User: The target is a sugar epimerase.

Target sequence: MAHLISGDMIVDERGTVKFVNDFDFKNVKRFYQVENHARGYIRAWHGHKTEDKYVYVVSGSALVGVVDLKTEEIQKFILSAKKPRVLWVPANSANGFMSLEENTKVIFFSSHTLEESKKDDLRFPYDKWNIWNIDYY

Starting binder sequence: DKEEVKELKKQLKNAVKAIKKEGFQPLKENKGLADAMIKFLDENEFDSLFDLLKKFEAFLEKKDAEDDFPLIKFILRKNGFEELVDSYDNQ

Predicted starting complex, target first:
């Protein structure tokens, strides 16, 4: 199951240093950064049988979903730049996110090269597991 | 202005309840956190809409729950408080 790797930050008169020192790059072969046009935009669902993903919010905040592809169990996370953490998304999961703020930037680290990842790319409609419409109506 | 503060309190409590019901982390893992948020809102008085948001945000930080605030604000925007929340974020 997906879980969070906790980080921290130091603030001084020059600014902020954010870190996730328990995050080990041993399993990481590449990364990429995503920014949606506006808050409320969704990118989901990206499934992988063998690829691990790691999610880090650089700025802003995101609602992140992780679905176990075997059981279809859903985990839901709120990640923000104010509290540095890395979300481990294990193999055999689908992942997606929705931006909660303007200018939200999210880095994905991957256990696979781009070429390997292309061979392990399962796509599902964003509303197959529709966790995105949160309201109290 | 007093009525506006009362309405924002109500909407914040509704947002907290919605997040709890949906089972988002960290509210799912921290039993009693949603109740503590609601209790904070009920037991305190606020001078303005910004004062309410500021004190509520500070309360969340004290409870290590600052990640809940972006989702709460997102819900508020959907429920008639977009201009208020945008103004708060841009101050």
């Amino acid at each position: 199951m997906a879980h969070l790797i906790s980080g921290d930050m130091i603030v001084d008169e020059r600014g902020t240093v954010k870190f996730v020192n328990d995050f080990d790059f041993k399993n990481v072969k590449r990364f990429y950064q995503v920014e949606n046009h506006a808050r409320g935009y969704i990118r989901a669902w990206h499934g992988h049988k063998t690829e691990d993903k790691y999610v880090y919010v650089v700025s802003g905040s995101a609602l992140v979903g992780v679905v176990d592809l075997k059981t279809e169990e859903i985990q839901k996370f709120i990640l923000s730049a104010k509290k540095p953490r890395v979300l481990w998304v294990p193999a055999n999961s689908a992942n997606g996110f929705m931006s909660l703020e303007e200018n939200t930037k999210v880095i994905f680290f991957s256990s696979h090269t781009l070429e390997e990842s292309k061979k392990d790319d399962l796509r599902f409609p964003y509303d197959k597991w529709n966790i995105w419409n949160i309201d109290y109506y | 202005d007093k009525e506006e503060v009362k309405e924002l309190k109500k909407q914040l409590k509704n947002a907290v309840k919605a997040i709890k019901k949906e089972g988002f982390q960290p509210l799912k893992e921290n039993k009693g956190l949603a109740d503590a948020m609601i209790k904070f809102l009920d037991e305190n008085e606020f001078d303005s809409l910004f004062d309410l948001l500021k004190k509520f945000e500070a309360f969340l930080e004290k409870k290590d729950a600052e990640d809940d605030f972006p989702l709460i604000k997102f819900i508020l925007r959907k429920n008639g408080f977009e201009e208020l929340v945008d103004s708060y974020d841009n101050q």

Expert: All structures and binding outcomes here are computed predictions, and none has been measured experimentally.

User: Suppose E22Q is introduced into the binder. What happens to its binding?

Expert: It is predicted to improve. The binder's E22 forms a salt bridge and a backbone hydrogen bond with the target's K76. Q22 gives up the salt bridge, keeps the hydrogen bond and rests against the target's I134, a greasy neighbor that may suit a neutral amide better. E22Q is carried forward.

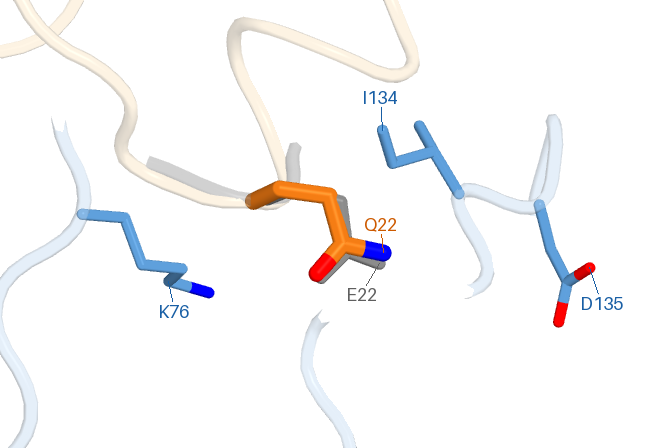
E22Q beside the target's K76, I134 and D135, with the old side chain gray, the new one orange and target residues blue. These views use one predicted model apiece and draw its polar contacts as dashes; the text follows the consensus of the predictions, so the two can differ.

User: Is F24I harmful or helpful to the complex?

Expert: Neither; it is predicted to be roughly neutral. The binder's F24, in a loop, lies against the target's L63, K76, I78 and I134. Isoleucine reaches all of these plus F77, so it seems an adequate substitute on this largely hydrophobic patch. F24 stays.

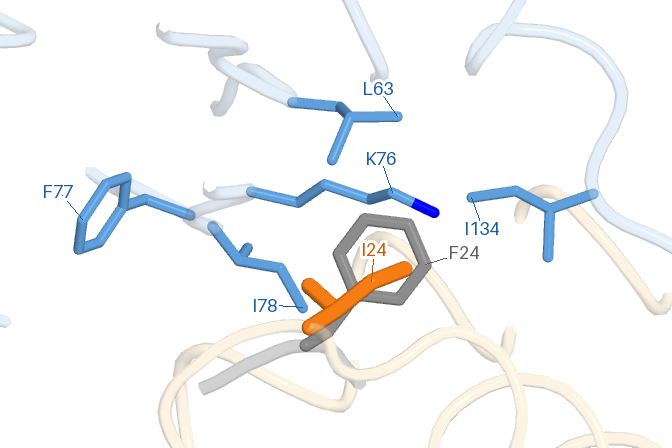
F24I with the target's L63, K76, F77, I78 and I134.

User: Does D68Y make it a worse binder than the best design so far?

Expert: No, it is predicted to bind far better. D68, in the binder's fifth helix, only grazes the target's I78, whereas Y68 settles against it. An aromatic ring probably covers that nonpolar side chain better than a carboxylate can. The binder's F24 and P70 also gain contact with the target's F77 and E101, respectively. D68Y is kept.

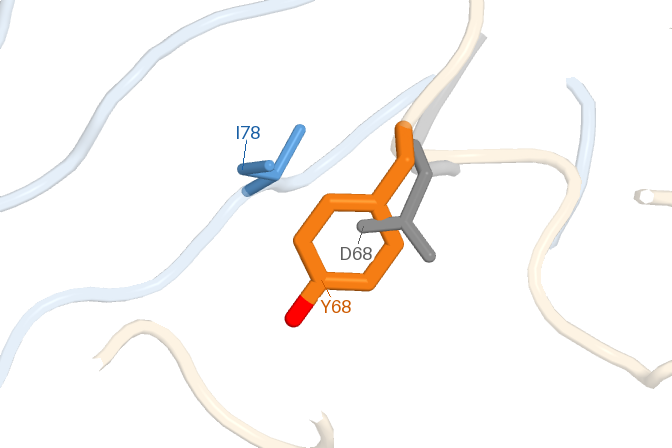
D68Y next to the target's I78.

User: Is N14S an upgrade?

Expert: No, the prediction is more of a sidegrade. Asparagine and serine both touch the target's Y136 from the binder's first helix, so the smaller side chain appears sufficient. N14 stays.

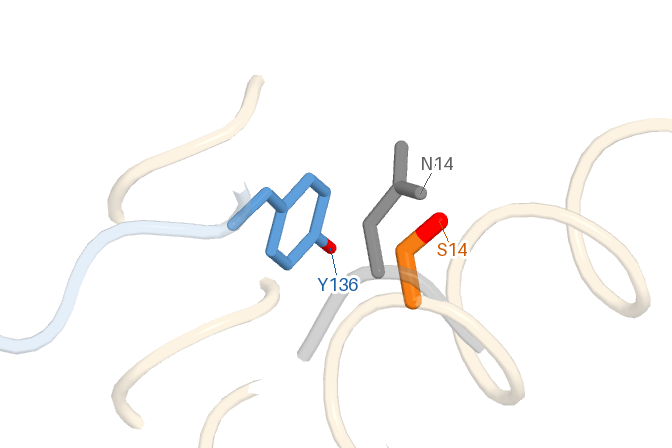
N14S next to the target's Y136.

User: Is P26E+D64G expected to be affinity-enhancing or affinity-reducing?

Expert: It is expected to be strongly enhancing. P26, in the binder's second helix, has no lasting contact, while E26 lies against the target's L4 and forms a salt bridge with its R85. In a binder loop, G64 loses the aspartate's salt bridge to the target's K83 but keeps the backbone hydrogen bond. The new charge pair is a plausible contributor, though the substitutions come together and cannot be credited separately. Both join the best design so far.

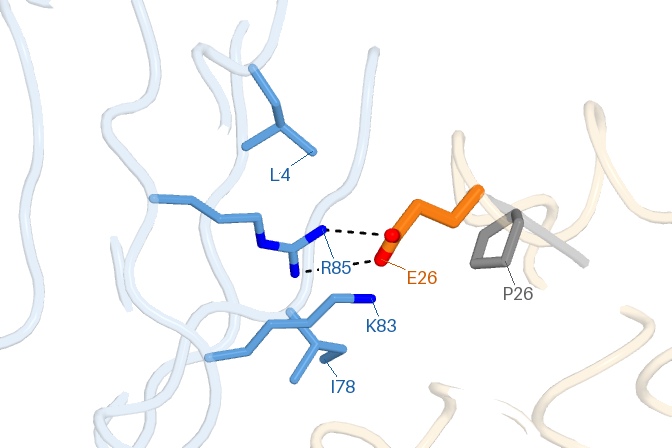
P26E with the target's L4, I78, K83 and R85.

User: Suppose Q25R is introduced. What happens?

Expert: Binding would probably weaken. The binder's Q25 makes a backbone-to-backbone hydrogen bond with the target's K76 and leans on its F77. R25 loses both and merely brushes the target's M1, A2 and Q75. A long cation may sit poorly near K76 and disturb the backbone pairing. Q25 stays.

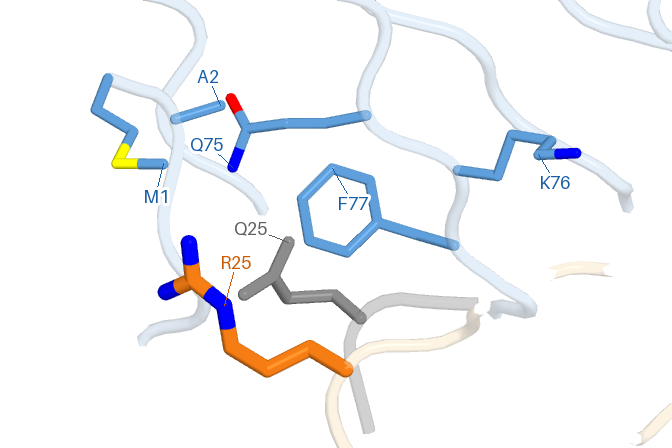
Q25R with the target's M1, A2, Q75, K76 and F77.

User: Is Q25K harmful or helpful?

Expert: It is predicted to be harmful. Lysine also loses the hold on the target's K76 and F77, and finds no stable replacement. That supports the inference that long, positive side chains do not suit this position. Q25 is retained.

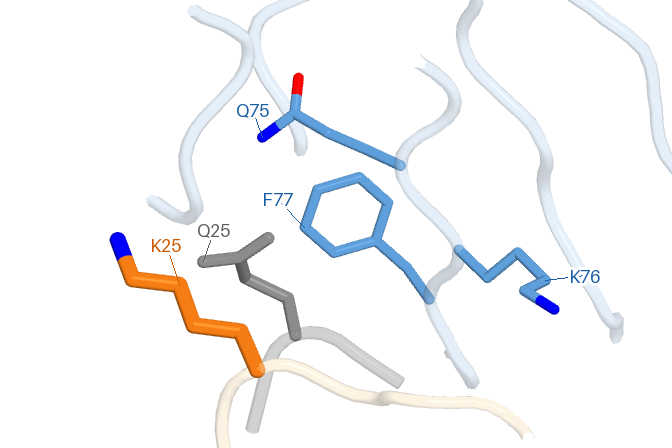
Q25K with the target's Q75, K76 and F77.

User: Is the binder worse after D86W than the best design so far?

Expert: No, it is predicted to bind about the same. D86, in the binder's sixth helix, forms a salt bridge with the target's R39, while tryptophan makes no consistent contact. The bridge seems dispensable, perhaps because the binder's E82 also pairs with R39. D86W is not adopted.

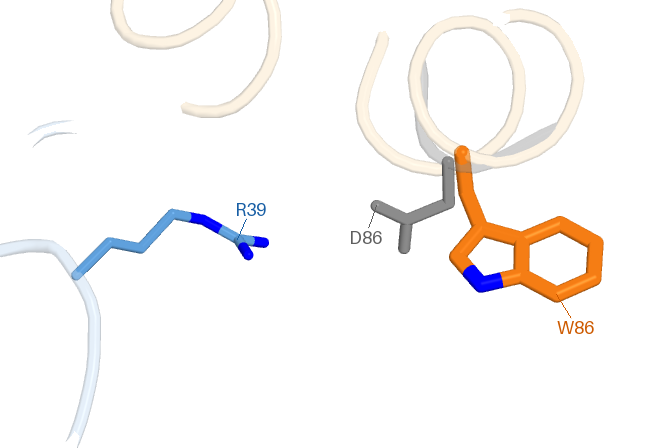
D86W near the target's R39.

User: Is E26Q an upgrade?

Expert: No, it is a large predicted downgrade. Q26 loses the contact with the target's L4 and the salt bridge to R85, and hydrogen-bonds to the target's K76 instead. The binder shifts, and its Q11 and N14 leave the target's Y136. Since glutamine is nearly glutamate's shape, the negative charge likely helps hold this design in position. E26 stays.

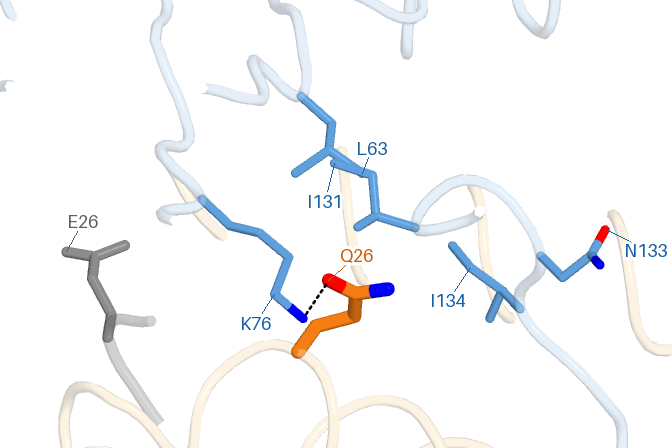
E26Q, with the old binder laid onto the new pose, beside the target's L63, K76, I131, N133 and I134.

User: Is N79R expected to enhance or reduce affinity?

Expert: It is expected to do neither. The binder's N79 hydrogen-bonds to the target's D135 and touches Y136. Arginine forms a salt bridge with D135, but contact with Y136 disappears here and at the binder's Q11 and N14. The gain and losses may cancel. N79 stays.

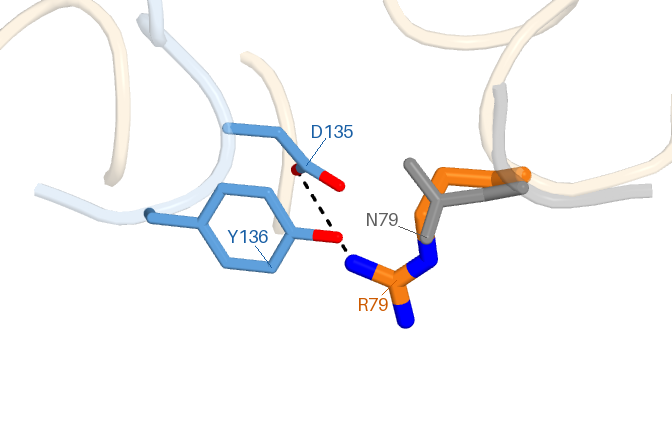
N79R with the target's D135 and Y136.

User: Suppose the binder carries F24M. What happens to binding?

Expert: It would probably weaken sharply. Methionine keeps none of F24's contacts with the target's L63, K76, F77, I78 and I134, and the binder moves to a different pose. Phenylalanine and isoleucine are less flexible, so this patch may need a firm shape as well as hydrophobicity. F24 is retained.

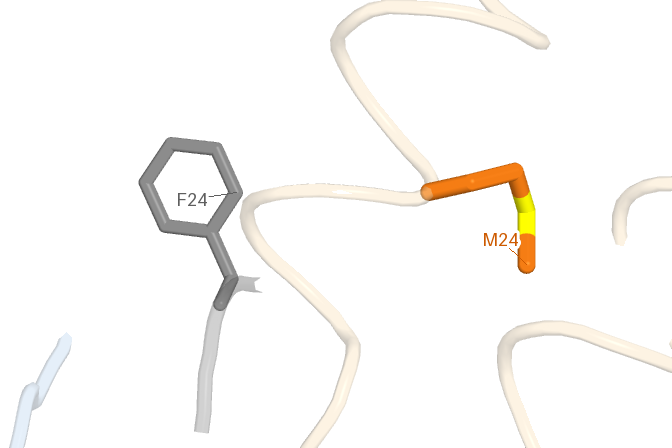
F24M, with the old binder laid onto the new pose and no target residue close enough to be drawn.

User: Is E26M+E66D harmful or helpful?

Expert: It is predicted to be very harmful. The binder shifts, with M26 lying against the target's L63 and I134 instead of L4 and R85. E66, in the binder's fifth helix, rests along the target's K82 and K83, but the shorter D66 scarcely reaches K82. The result resembles E26Q and fits a need for the charge at 26, though E66D may contribute. Neither is kept.

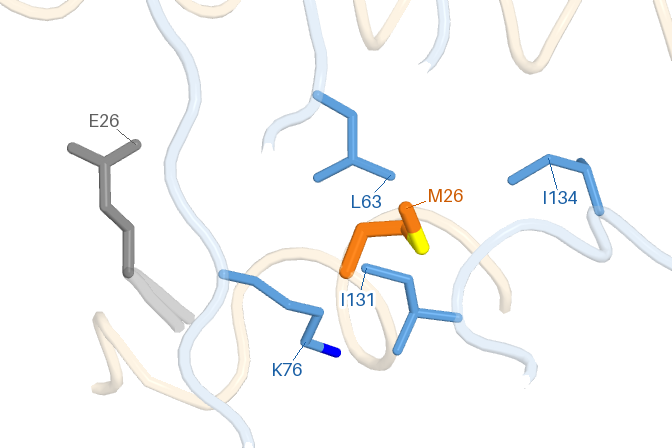
E26M, with the old binder laid onto the new pose, beside the target's L63, K76, I131 and I134.

User: Does Q11S leave the binder worse than the best design so far?

Expert: No, predicted binding is about the same. The binder's Q11 both touches and hydrogen-bonds to the target's Y136. Serine preserves only the hydrogen bond, suggesting that the extra length adds little. Q11 stays.

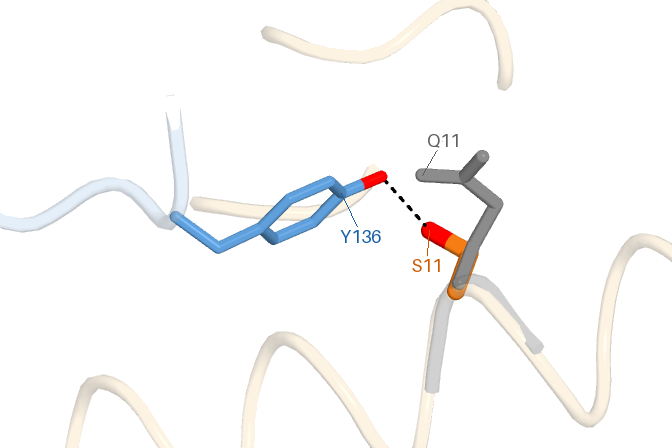
Q11S next to the target's Y136.

User: Is F74I+R77M an upgrade?

Expert: No, it is predicted to be a major downgrade. F74, in the binder's fifth helix, spans the target's R39, G40, M98 and L100, while I74 reaches only R39 and L100. M77 still touches R39 and removes the arginine's like-charge clash with it. The smaller side chain at 74 may leave a gap, but the effects are not separated. Both substitutions are dropped.

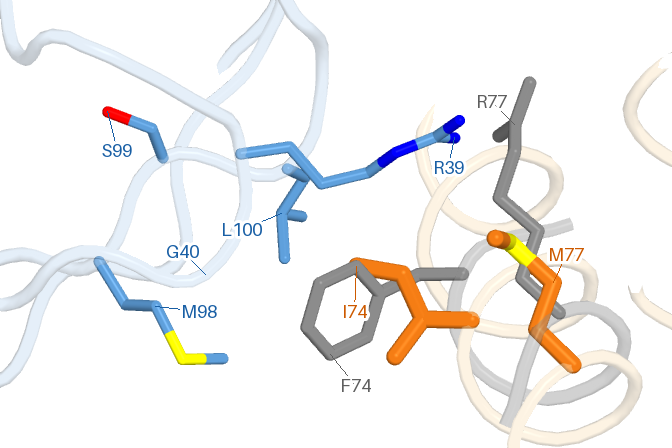
F74I and R77M with the target's R39, G40, M98, S99 and L100.

User: Is A15P+F74Y expected to be affinity-enhancing or affinity-reducing?

Expert: It is expected to be strongly reducing. P15 meets the target's Y136 more fully than alanine does, but the binder's Q11 and A18 no longer nestle against that ring. Y74 retains F74's contacts except the one with the target's R39. Proline may distort the first helix, or the added hydroxyl may fit poorly, and either could explain the loss. Neither is kept.

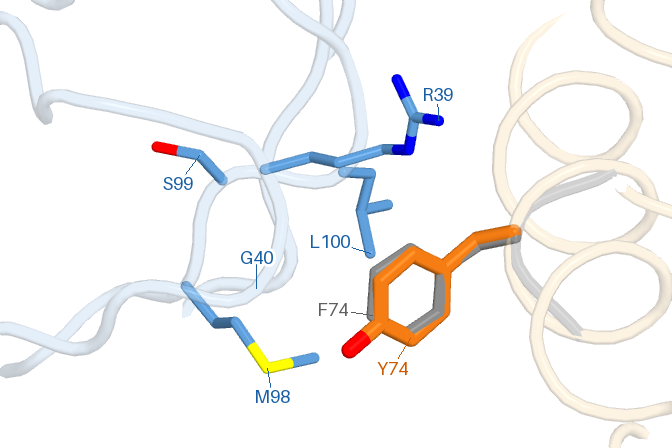
F74Y with the target's R39, G40, M98, S99 and L100.

User: Suppose F24L+D86E is introduced. What happens?

Expert: Binding would likely be far weaker. The complex has no reliably predicted arrangement, so the fate of F24's hydrophobic contacts and D86's salt bridge is unknown. Position 86 tolerates tryptophan, which casts suspicion on F24L without isolating it. If so, exact shape matters at 24, since isoleucine is accepted. Both are dropped.

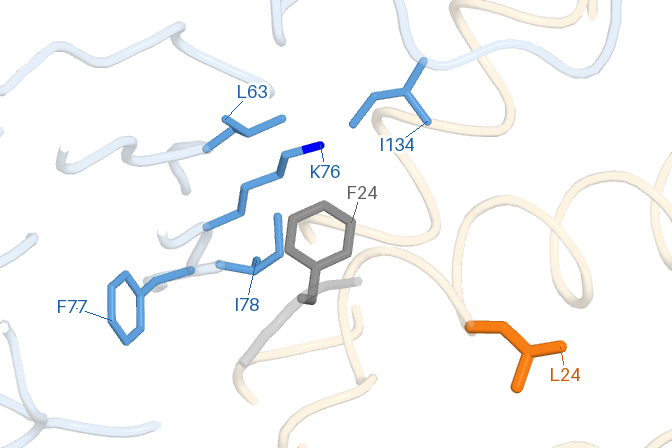
F24L, with the variant laid onto the earlier design's pose, beside the target's L63, K76, F77, I78 and I134.

User: Is N14M+Q25H harmful or helpful?

Expert: Neither, according to the prediction. M14 touches the target's Y136 as asparagine does. H25 preserves the backbone pairing with the target's K76 and the contact with F77, perhaps because it is compact and mostly uncharged, unlike arginine and lysine. The best design so far is unchanged.

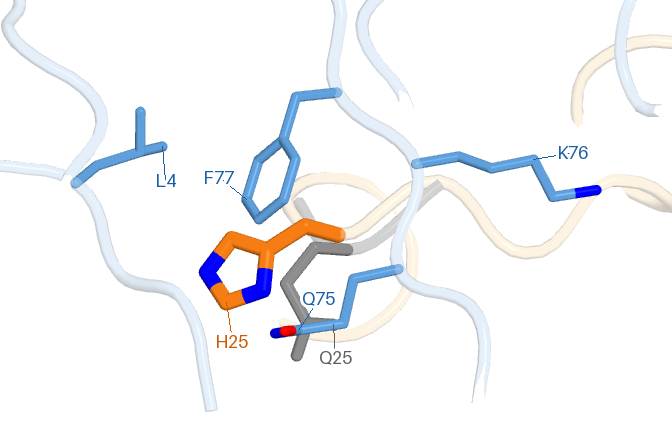
Q25H with the target's L4, Q75, K76 and F77.

User: Is the binder worse after I19L+Y68I than the best design so far?

Expert: Yes, it is predicted to bind much worse. I19, in the binder's first helix, has no persistent target contact, and L19 only skims the target's I134. I68 largely loses tyrosine's contact with the target's I78, and the binder's F24, E26 and P70 each lose a contact too. Position 68 may need a broad ring, although I19L could share the blame. Neither is kept.

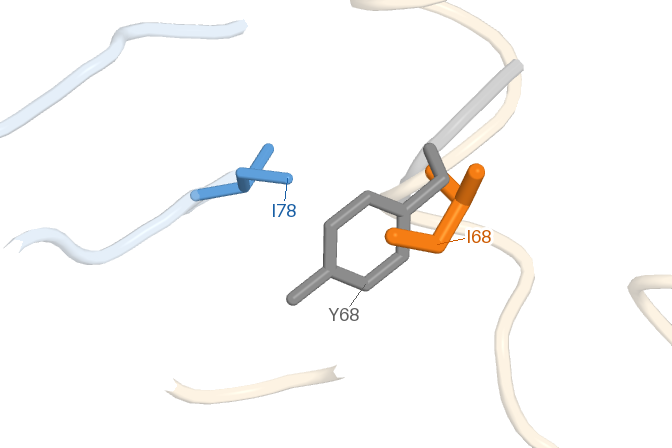
Y68I next to the target's I78.

User: Is L71F+D86E an upgrade?

Expert: No, it is a predicted sidegrade. The binder's L71 sits against the target's I78, L100 and I134. F71 adds L63, but the binder's F24 loses I134, so the larger ring may simply redistribute the packing. E86 gives up the salt bridge and hardly meets the target's R39. Neither is adopted.

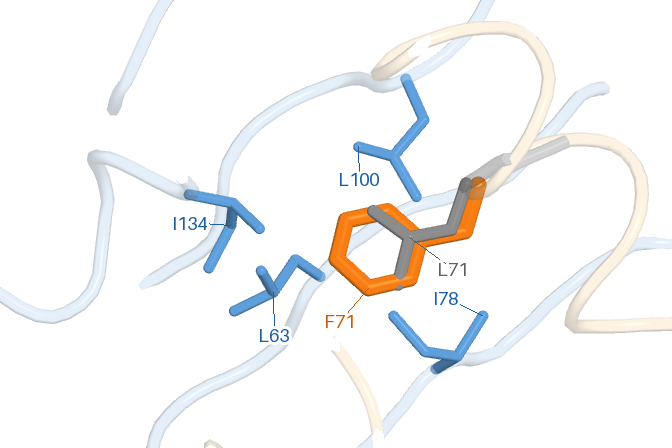
L71F with the target's L63, I78, L100 and I134.

User: Which design is best overall, and what does this target want?

Expert: The best design carries E22Q+P26E+D64G+D68Y. It has a confidently modelled interface and is predicted to bind far better than the starting binder.

Final sequence: DKEEVKELKKQLKNAVKAIKKQGFQELKENKGLADAMIKFLDENEFDSLFDLLKKFEAFLEKKGAEDYFPLIKFILRKNGFEELVDSYDNQ

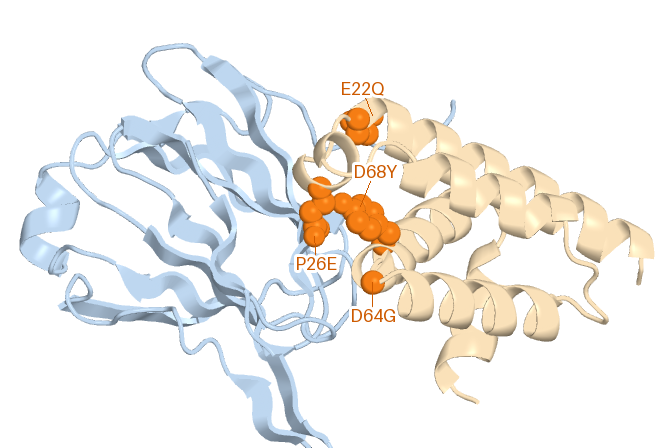
The whole final complex, with the target pale blue, the binder pale orange and side chains that differ from the start as orange spheres.

The predictions favor well-fitted hydrophobic cover over the target's L63, I78, L100 and I134. On the binder, that means phenylalanine or isoleucine at 24, tyrosine at 68, and leucine or possibly phenylalanine at 71. F74, over the target's G40 and M98, looks worth keeping, though its replacements appear only in pairs.

Around that patch, they favor glutamate at binder position 26 facing the target's R85, glutamine over glutamate at 22, and glutamine or histidine at 25 to preserve the backbone pairing with the target's K76. Binder positions 11, 14, 79 and 86 look tolerant, and a salt bridge gained at 79 or lost at 86 changes predicted binding little.

They disfavor methionine at 24, arginine or lysine at 25, and removing the charge at 26. With less certainty, because each comes paired with another substitution, they also argue against leucine at 24, isoleucine at 68 and proline at 15 within the first helix.